Editing a minibinder against a phage tail assembly protein

The target was a phage tail assembly protein from Acrocarpospora phusangensis, or possibly one domain of it. Its binding site comprised a largely hydrophobic helical surface, an acidic loop and a proline-rich loop.

Target sequence: MGGGLTMGFVRANELTIDFDEDHELHGLEVKIRRLSVEEFVEVEKVLDGPGLLPKIDVFAQLLISWNNERPDGSAIPANAEGLRSMDLQFATMLMNGFTRVVTGAPRPLAASSRPGGPDPEVEASIPME

Starting binder, 63 residues: MPKELIDTSRYEEKRNGEYVVVIYSVLKDGNNFYIEVKQGKLPPRTKRITEFQFRLVVKFFKP

This is the structural model for those sequences.
Amino acid sequence: MGGGLTMGFVRANELTIDFDEDHELHGLEVKIRRLSVEEFVEVEKVLDGPGLLPKIDVFAQLLISWNNERPDGSAIPANAEGLRSMDLQFATMLMNGFTRVVTGAPRPLAASSRPGGPDPEVEASIPME
Amino acid sequence: MPKELIDTSRYEEKRNGEYVVVIYSVLKDGNNFYIEVKQGKLPPRTKRITEFQFRLVVKFFKP
């Protein structure tokens, strides 16, 4: 508890990227920090340049931790080396997960799921038929 | 004011043994920014986002 007249506000700086039960990455949990406005300005030109590796390297700066392991159970480090060692599909799916959590975009629906009532965070999901 | 599509990113993922295409799009209508998720034949689902979220996320879109 603070000693001031009112409690200060602290924005939560940690986000978790995870994946639905039917997703091939289900079970993976990736903790990232937010990219500050100042940091974005510093890396903006790099991100505008060509190639996937600069995007991977900037994303890796945000990594706090993950439970990603090799088949033998050893930890894959939550950093640029660890991320670069993964296949392209893994990196792509993780970048899309990043997109979802930083924007609050609706999760893709599982194959067995149907929209029920409206989701408060998204427009109502309505079957085409 | 109609929403203008600014950029899009497409990826494939495997769900229950099937490949599924999921498309994220970012859109703008005058002063507002949006992200949209399109999955197969389902209607797109859209959420309003801030300009900063918009500028950040497009940097990580797959061309």

All structures were modelled, and computation rather than measurement decided whether an edit strengthened binding, weakened it or left it alone. Each variant was made from, and compared with, the best design so far, called the parent sequence.

In the starting model, the binder's first strand ran beside the acidic loop, its helix lay against the target's helices, and its other strands faced the proline-rich loop and the stretch preceding it.

1. With R15→D, the binder was expected to bind less tightly. In the first strand, R15 had formed salt bridges with target D20 and D22 and rested against target H23. Aspartate kept no steady contact, the binder shifted, and a backbone hydrogen bond between binder K14 and target E24 disappeared. The acidic loop probably repelled the new negative charge.

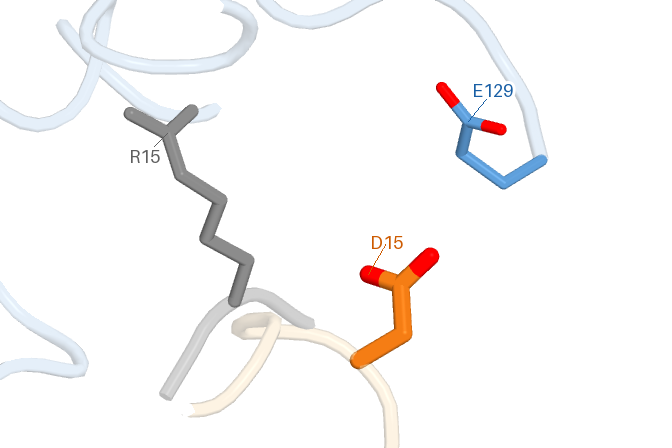
R15→D, with the parent overlaid on the variant's pose, showing the old side chain in gray, the new one in orange and target E129 in blue. Only one of the repeated predictions is pictured each time, with dashes for its possible hydrogen bonds; the discussion ignores those that don't recur across predictions.

2. Predicted affinity following E13→K and I35→L fell far below that of the parent sequence. In the first strand, E13 had hydrogen-bonded to target H23 and touched target M93, while I35, in the third, had packed against target T103 and A105. The variant could not be placed reliably on the target, and the effects of reversing a charge and reshaping a hydrophobic side chain could not be separated.

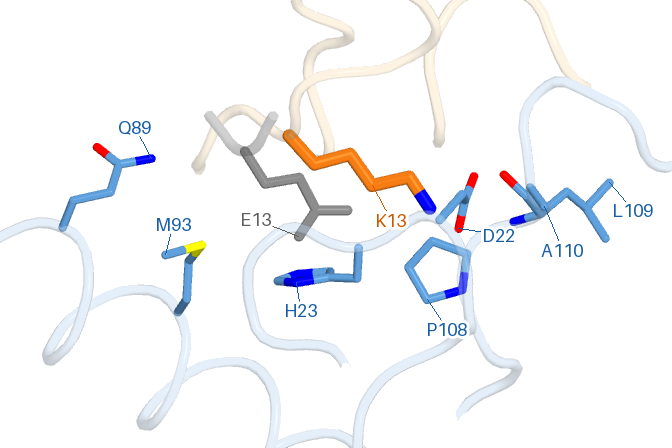
E13→K, overlaid on the parent's pose, with target D22, H23, Q89 and M93.

3. L56→F appeared detrimental to predicted binding. From the binder's helix, leucine had nestled against target F40 and F98. Phenylalanine kept both and reached target L35 and L47, but nearby binder K59 lost its packing with target F40, its salt bridge to target E44 and its backbone hydrogen bond to target K55. The ring may have been too bulky to fit without disturbing its neighbours.

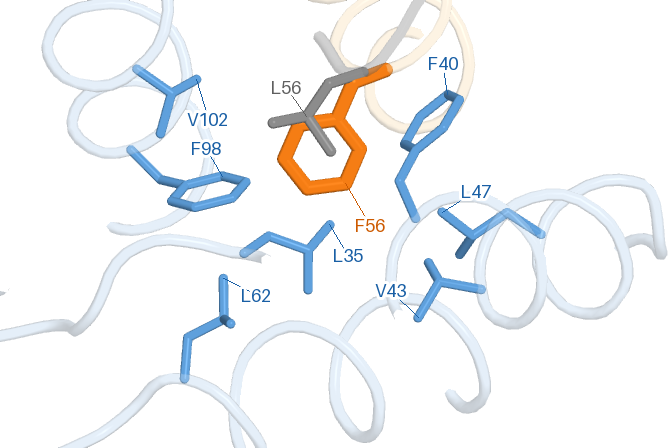
L56→F among target L35, F40, L47 and F98.

4. The binder bearing F60→W was modelled to engage the target less tightly than the parent sequence did. F60, also in the helix, had sat among target L47, K55, F59 and F98. Tryptophan added target V58 and M95, but the binder moved and its K59 again lost contacts with target F40 and K55. As at position 56, a larger side chain seemed to touch more while fitting less well.

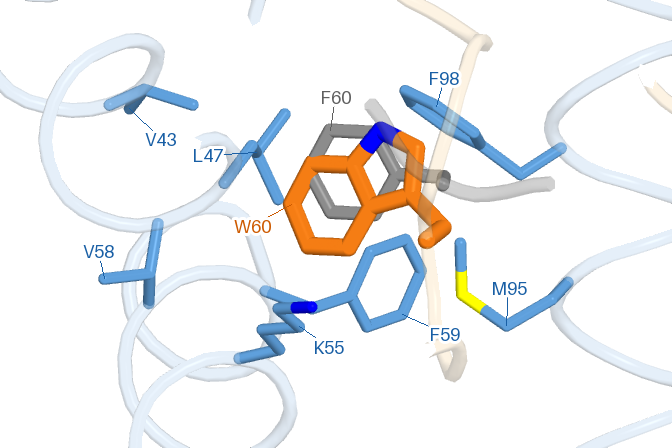
F60→W among target L47, K55, V58, F59, M95 and F98.

5. With R15→Y and Y24→E, the binder was expected to bind far less tightly. The first edit removed the positive charge paired with target D20 and D22. The second put an acid in place of a second-strand ring that had leaned on target N96. No trustworthy arrangement of the complex emerged, and either edit or both could have been responsible.

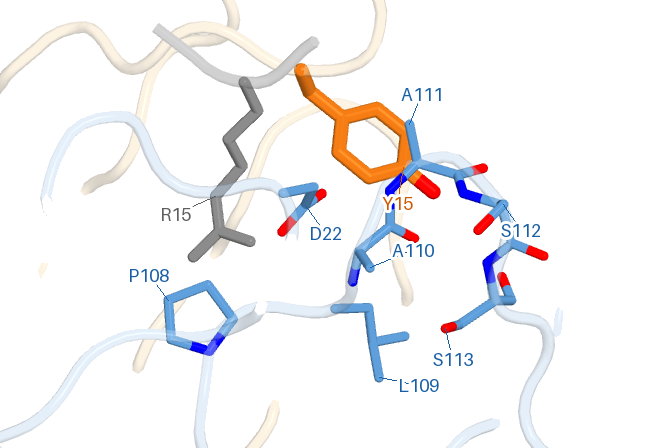
R15→Y, overlaid on the parent's pose, with target D22 and P108 through S113.

6. Computed affinity following L42→Y increased relative to the parent sequence. Leucine in this binder loop had touched target L109, and tyrosine kept that contact while extending to target P115. Aromatic rings often stack well against proline, which plausibly explained the gain. Here the larger side chain cost no contacts elsewhere. This variant replaced the starting design as the parent sequence.

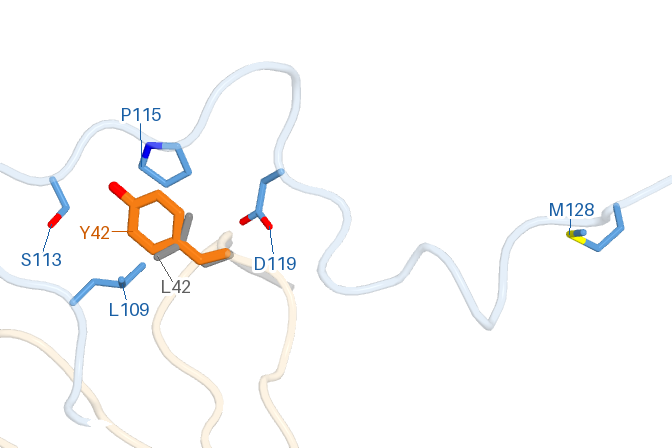
L42→Y with target L109, S113 and P115.

7. Together, Y19→N and L56→I appeared beneficial to predicted binding. Position 19, in the second strand, had no lasting target contact with either side chain. In the helix, isoleucine retained target F40 and F98 and added target L35, although binder K59 lost its salt bridge to target E44. A different shape at the same size may have suited this hydrophobic patch, but neither edit was tested alone. Both joined L42→Y in the parent sequence.

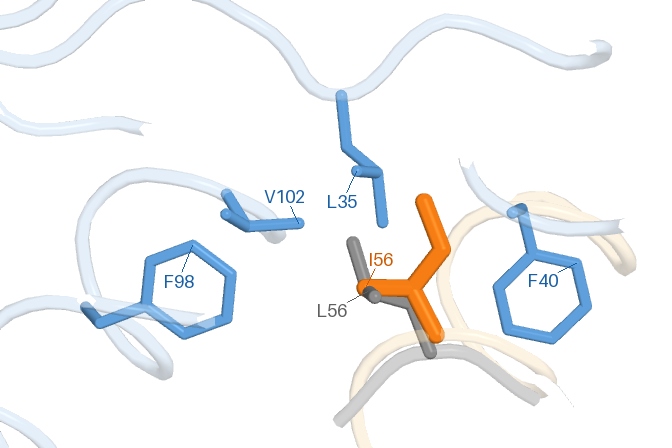
L56→I among target L35, F40, F98 and V102.

8. The binder bearing E12→Y was predicted to engage the target far less tightly than the parent sequence did. E12, in the first strand, had made a backbone hydrogen bond to target Q89, whereas tyrosine held no steady contact. Binder E13 also lost its packing with target M93, and binder K14 a hydrogen bond to target E24. The side chain may have helped seat the strand, even though the contact itself used the backbone.

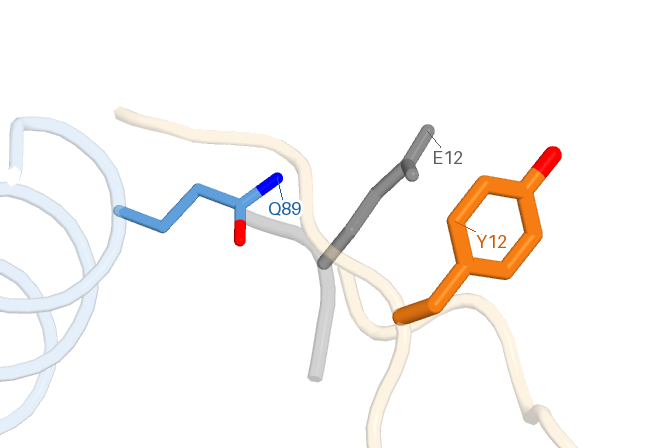
E12→Y with target Q89.

9. With V22→A and V57→I, the binder was expected to bind much more weakly. V22, in the second strand, had met target P108, and V57, in the helix, had met target T99 and T103. Shrinking one might have left a gap, and enlarging the other might have caused crowding, but the variant's modelled position was too uncertain to confirm either.

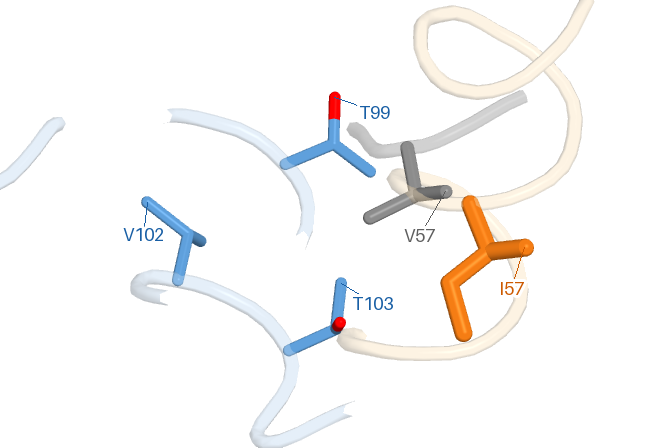
V57→I with target T99, V102 and T103.

10. Predicted affinity following I35→N and K47→T decreased sharply from that of the parent sequence. I35 had offered a nonpolar surface to target T103 and A105, and K47, in the fourth strand, had lain against target G104. A polar amide and a shorter side chain may have covered this stretch poorly, though there was no dependable model of the complex to show it.

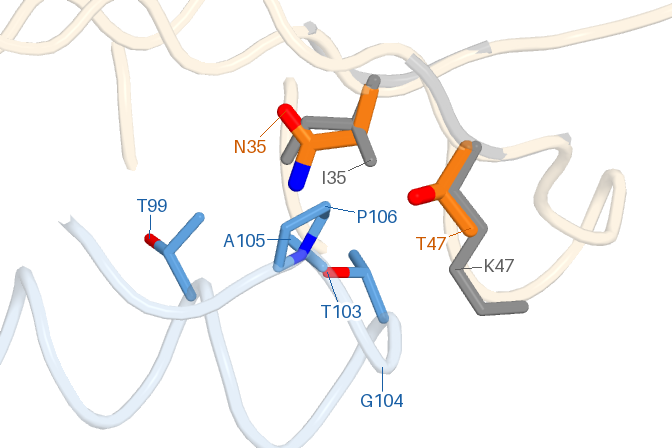
K47→T and I35→N, overlaid on the parent's pose, with target T103, G104, A105 and P106.

11. The pair R15→K and F61→Q appeared strongly detrimental to predicted binding. Lysine kept the salt bridge to target D22 but lost target D20 and H23. F61, in the loop after the helix, had only grazed target K55 and T99, and glutamine grazed only the former. Arginine's broad, forked tip may have spanned the two aspartates better than lysine could, although the accompanying edit prevented a firm attribution.

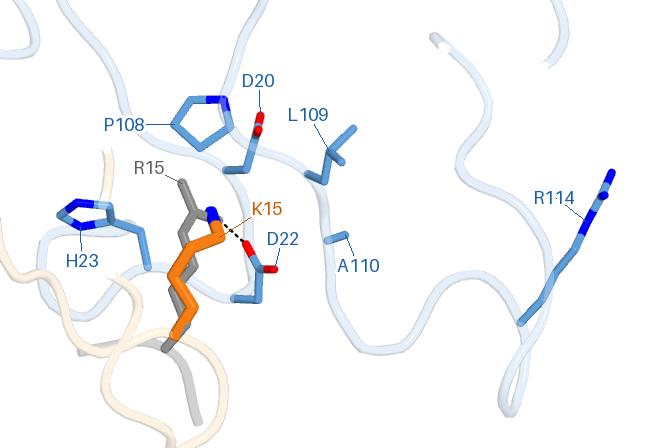
R15→K with target D20, D22 and H23.

12. The binder bearing P63→A was modelled to hold the target less tightly than the parent sequence did. The terminal proline had rested on target G51 and L52. Alanine made no stable contact, and binder F60 lost touch with target F59. The rigid ring probably helped settle the binder's tail beside the hydrophobic surface.

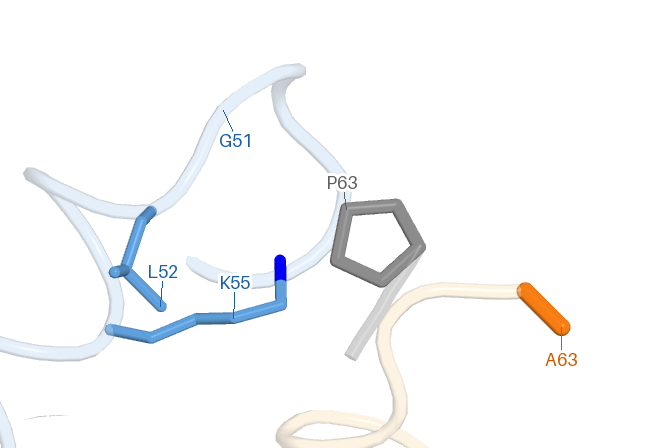
P63→A with target G51, L52 and K55.

13. With R15→D and K59→N, the binder was expected to bind far less tightly. Besides removing the arginine from the acidic loop, this variant replaced a helix lysine that had formed a salt bridge with target D48 and lain along target F40, E44 and L47. The complex could not be modelled with confidence. R15→D had already been unfavourable in an earlier parent sequence, and losing a second positive charge may have compounded the harm.

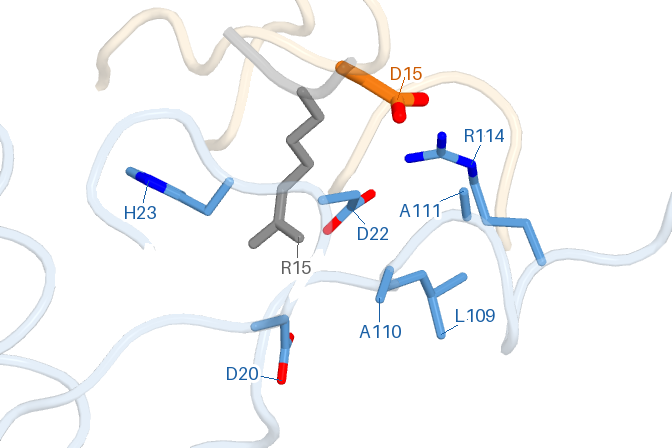
R15→D, overlaid on the parent's pose, with target D20, D22 and H23.

14. Computed affinity following F52→R dropped steeply relative to the parent sequence. Early in the helix, phenylalanine had covered target V37 and F40, whereas arginine touched only the latter. Binder K59 also lost contacts with target F40 and K55, and binder E12 its bond to target Q89. A charged, flexible side chain was probably a poor cover for this nonpolar patch.

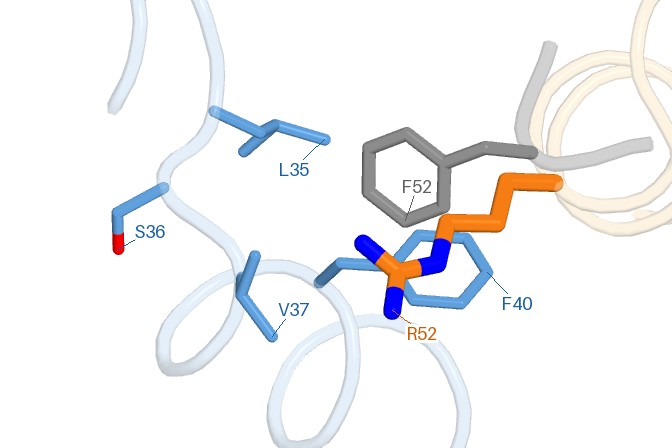
F52→R with target L35, S36, V37 and F40.

15. K62→M appeared detrimental to predicted binding. In the binder's tail, methionine preserved lysine's contacts with target L52 and T92 and added target M95, while binder E13 lost a hydrogen bond to target N96. The local contacts did not clearly explain the decline.

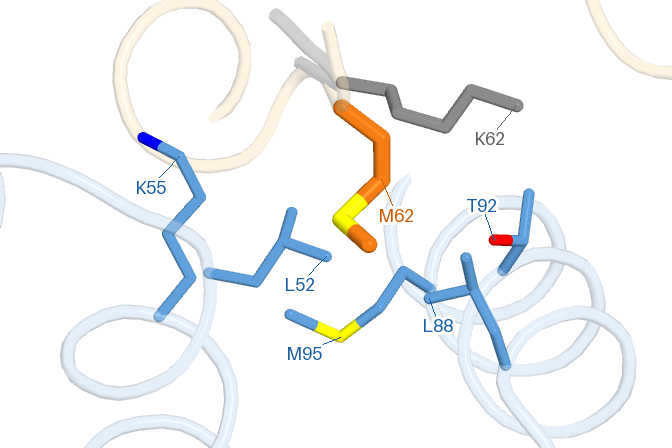
K62→M with target L52, T92 and M95.

16. The binder bearing E13→R was predicted to engage the target far less tightly than the parent sequence did. Glutamate had hydrogen-bonded to target H23 and N96 and packed against target M93. Arginine instead formed a salt bridge with target D22 and a hydrogen bond to the backbone of target L109. The binder shifted, its Y11 leaving target T92 and N96 and its E12 leaving target Q89. The new partners apparently came at the expense of the first strand's original seating.

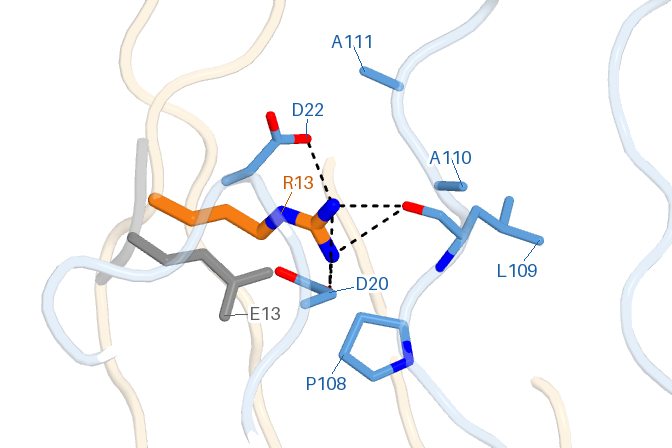
E13→R, with the parent overlaid on the variant's pose, near target D20, D22 and L109.

The best design was variant 7, carrying Y19→N, L42→Y and L56→I, and it was predicted to bind far more tightly than the starting binder.

Final sequence: MPKELIDTSRYEEKRNGENVVVIYSVLKDGNNFYIEVKQGKYPPRTKRITEFQFRIVVKFFKP

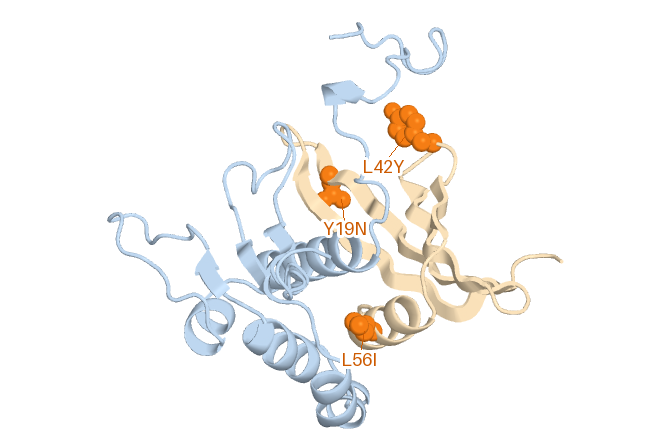
The final complex, with the target in pale blue, the binder in pale orange and the side chains from Y19→N, L42→Y and L56→I as orange spheres.

At the target's acidic loop, the predictions favoured a binder strand held by backbone hydrogen bonds from K14 and the adjoining N16, with arginine at 15 bridging target D20 and D22. They also favoured keeping glutamate at 12 and 13. Despite the nearby acids, both variants with a positive charge at 13 fared badly.

On the target's helices, they favoured closely fitted hydrophobic side chains: phenylalanine at binder positions 52 and 60 and a medium-sized aliphatic residue at 56, where isoleucine succeeded alongside Y19→N. Lysine at 62 and proline at 63 were preferred in the tail. At the proline-rich loop, tyrosine at binder position 42 was the only edit to improve predicted binding on its own. Binder V22, Y24, I35, K47, V57 and K59 also lined the interface, but they were changed only in pairs, so their individual needs remained uncertain.

The predictions argued against larger rings at binder positions 56 and 60, arginine at 52 and an acid at 15. Extra contacts were a poor guide when they came with the loss of established ones.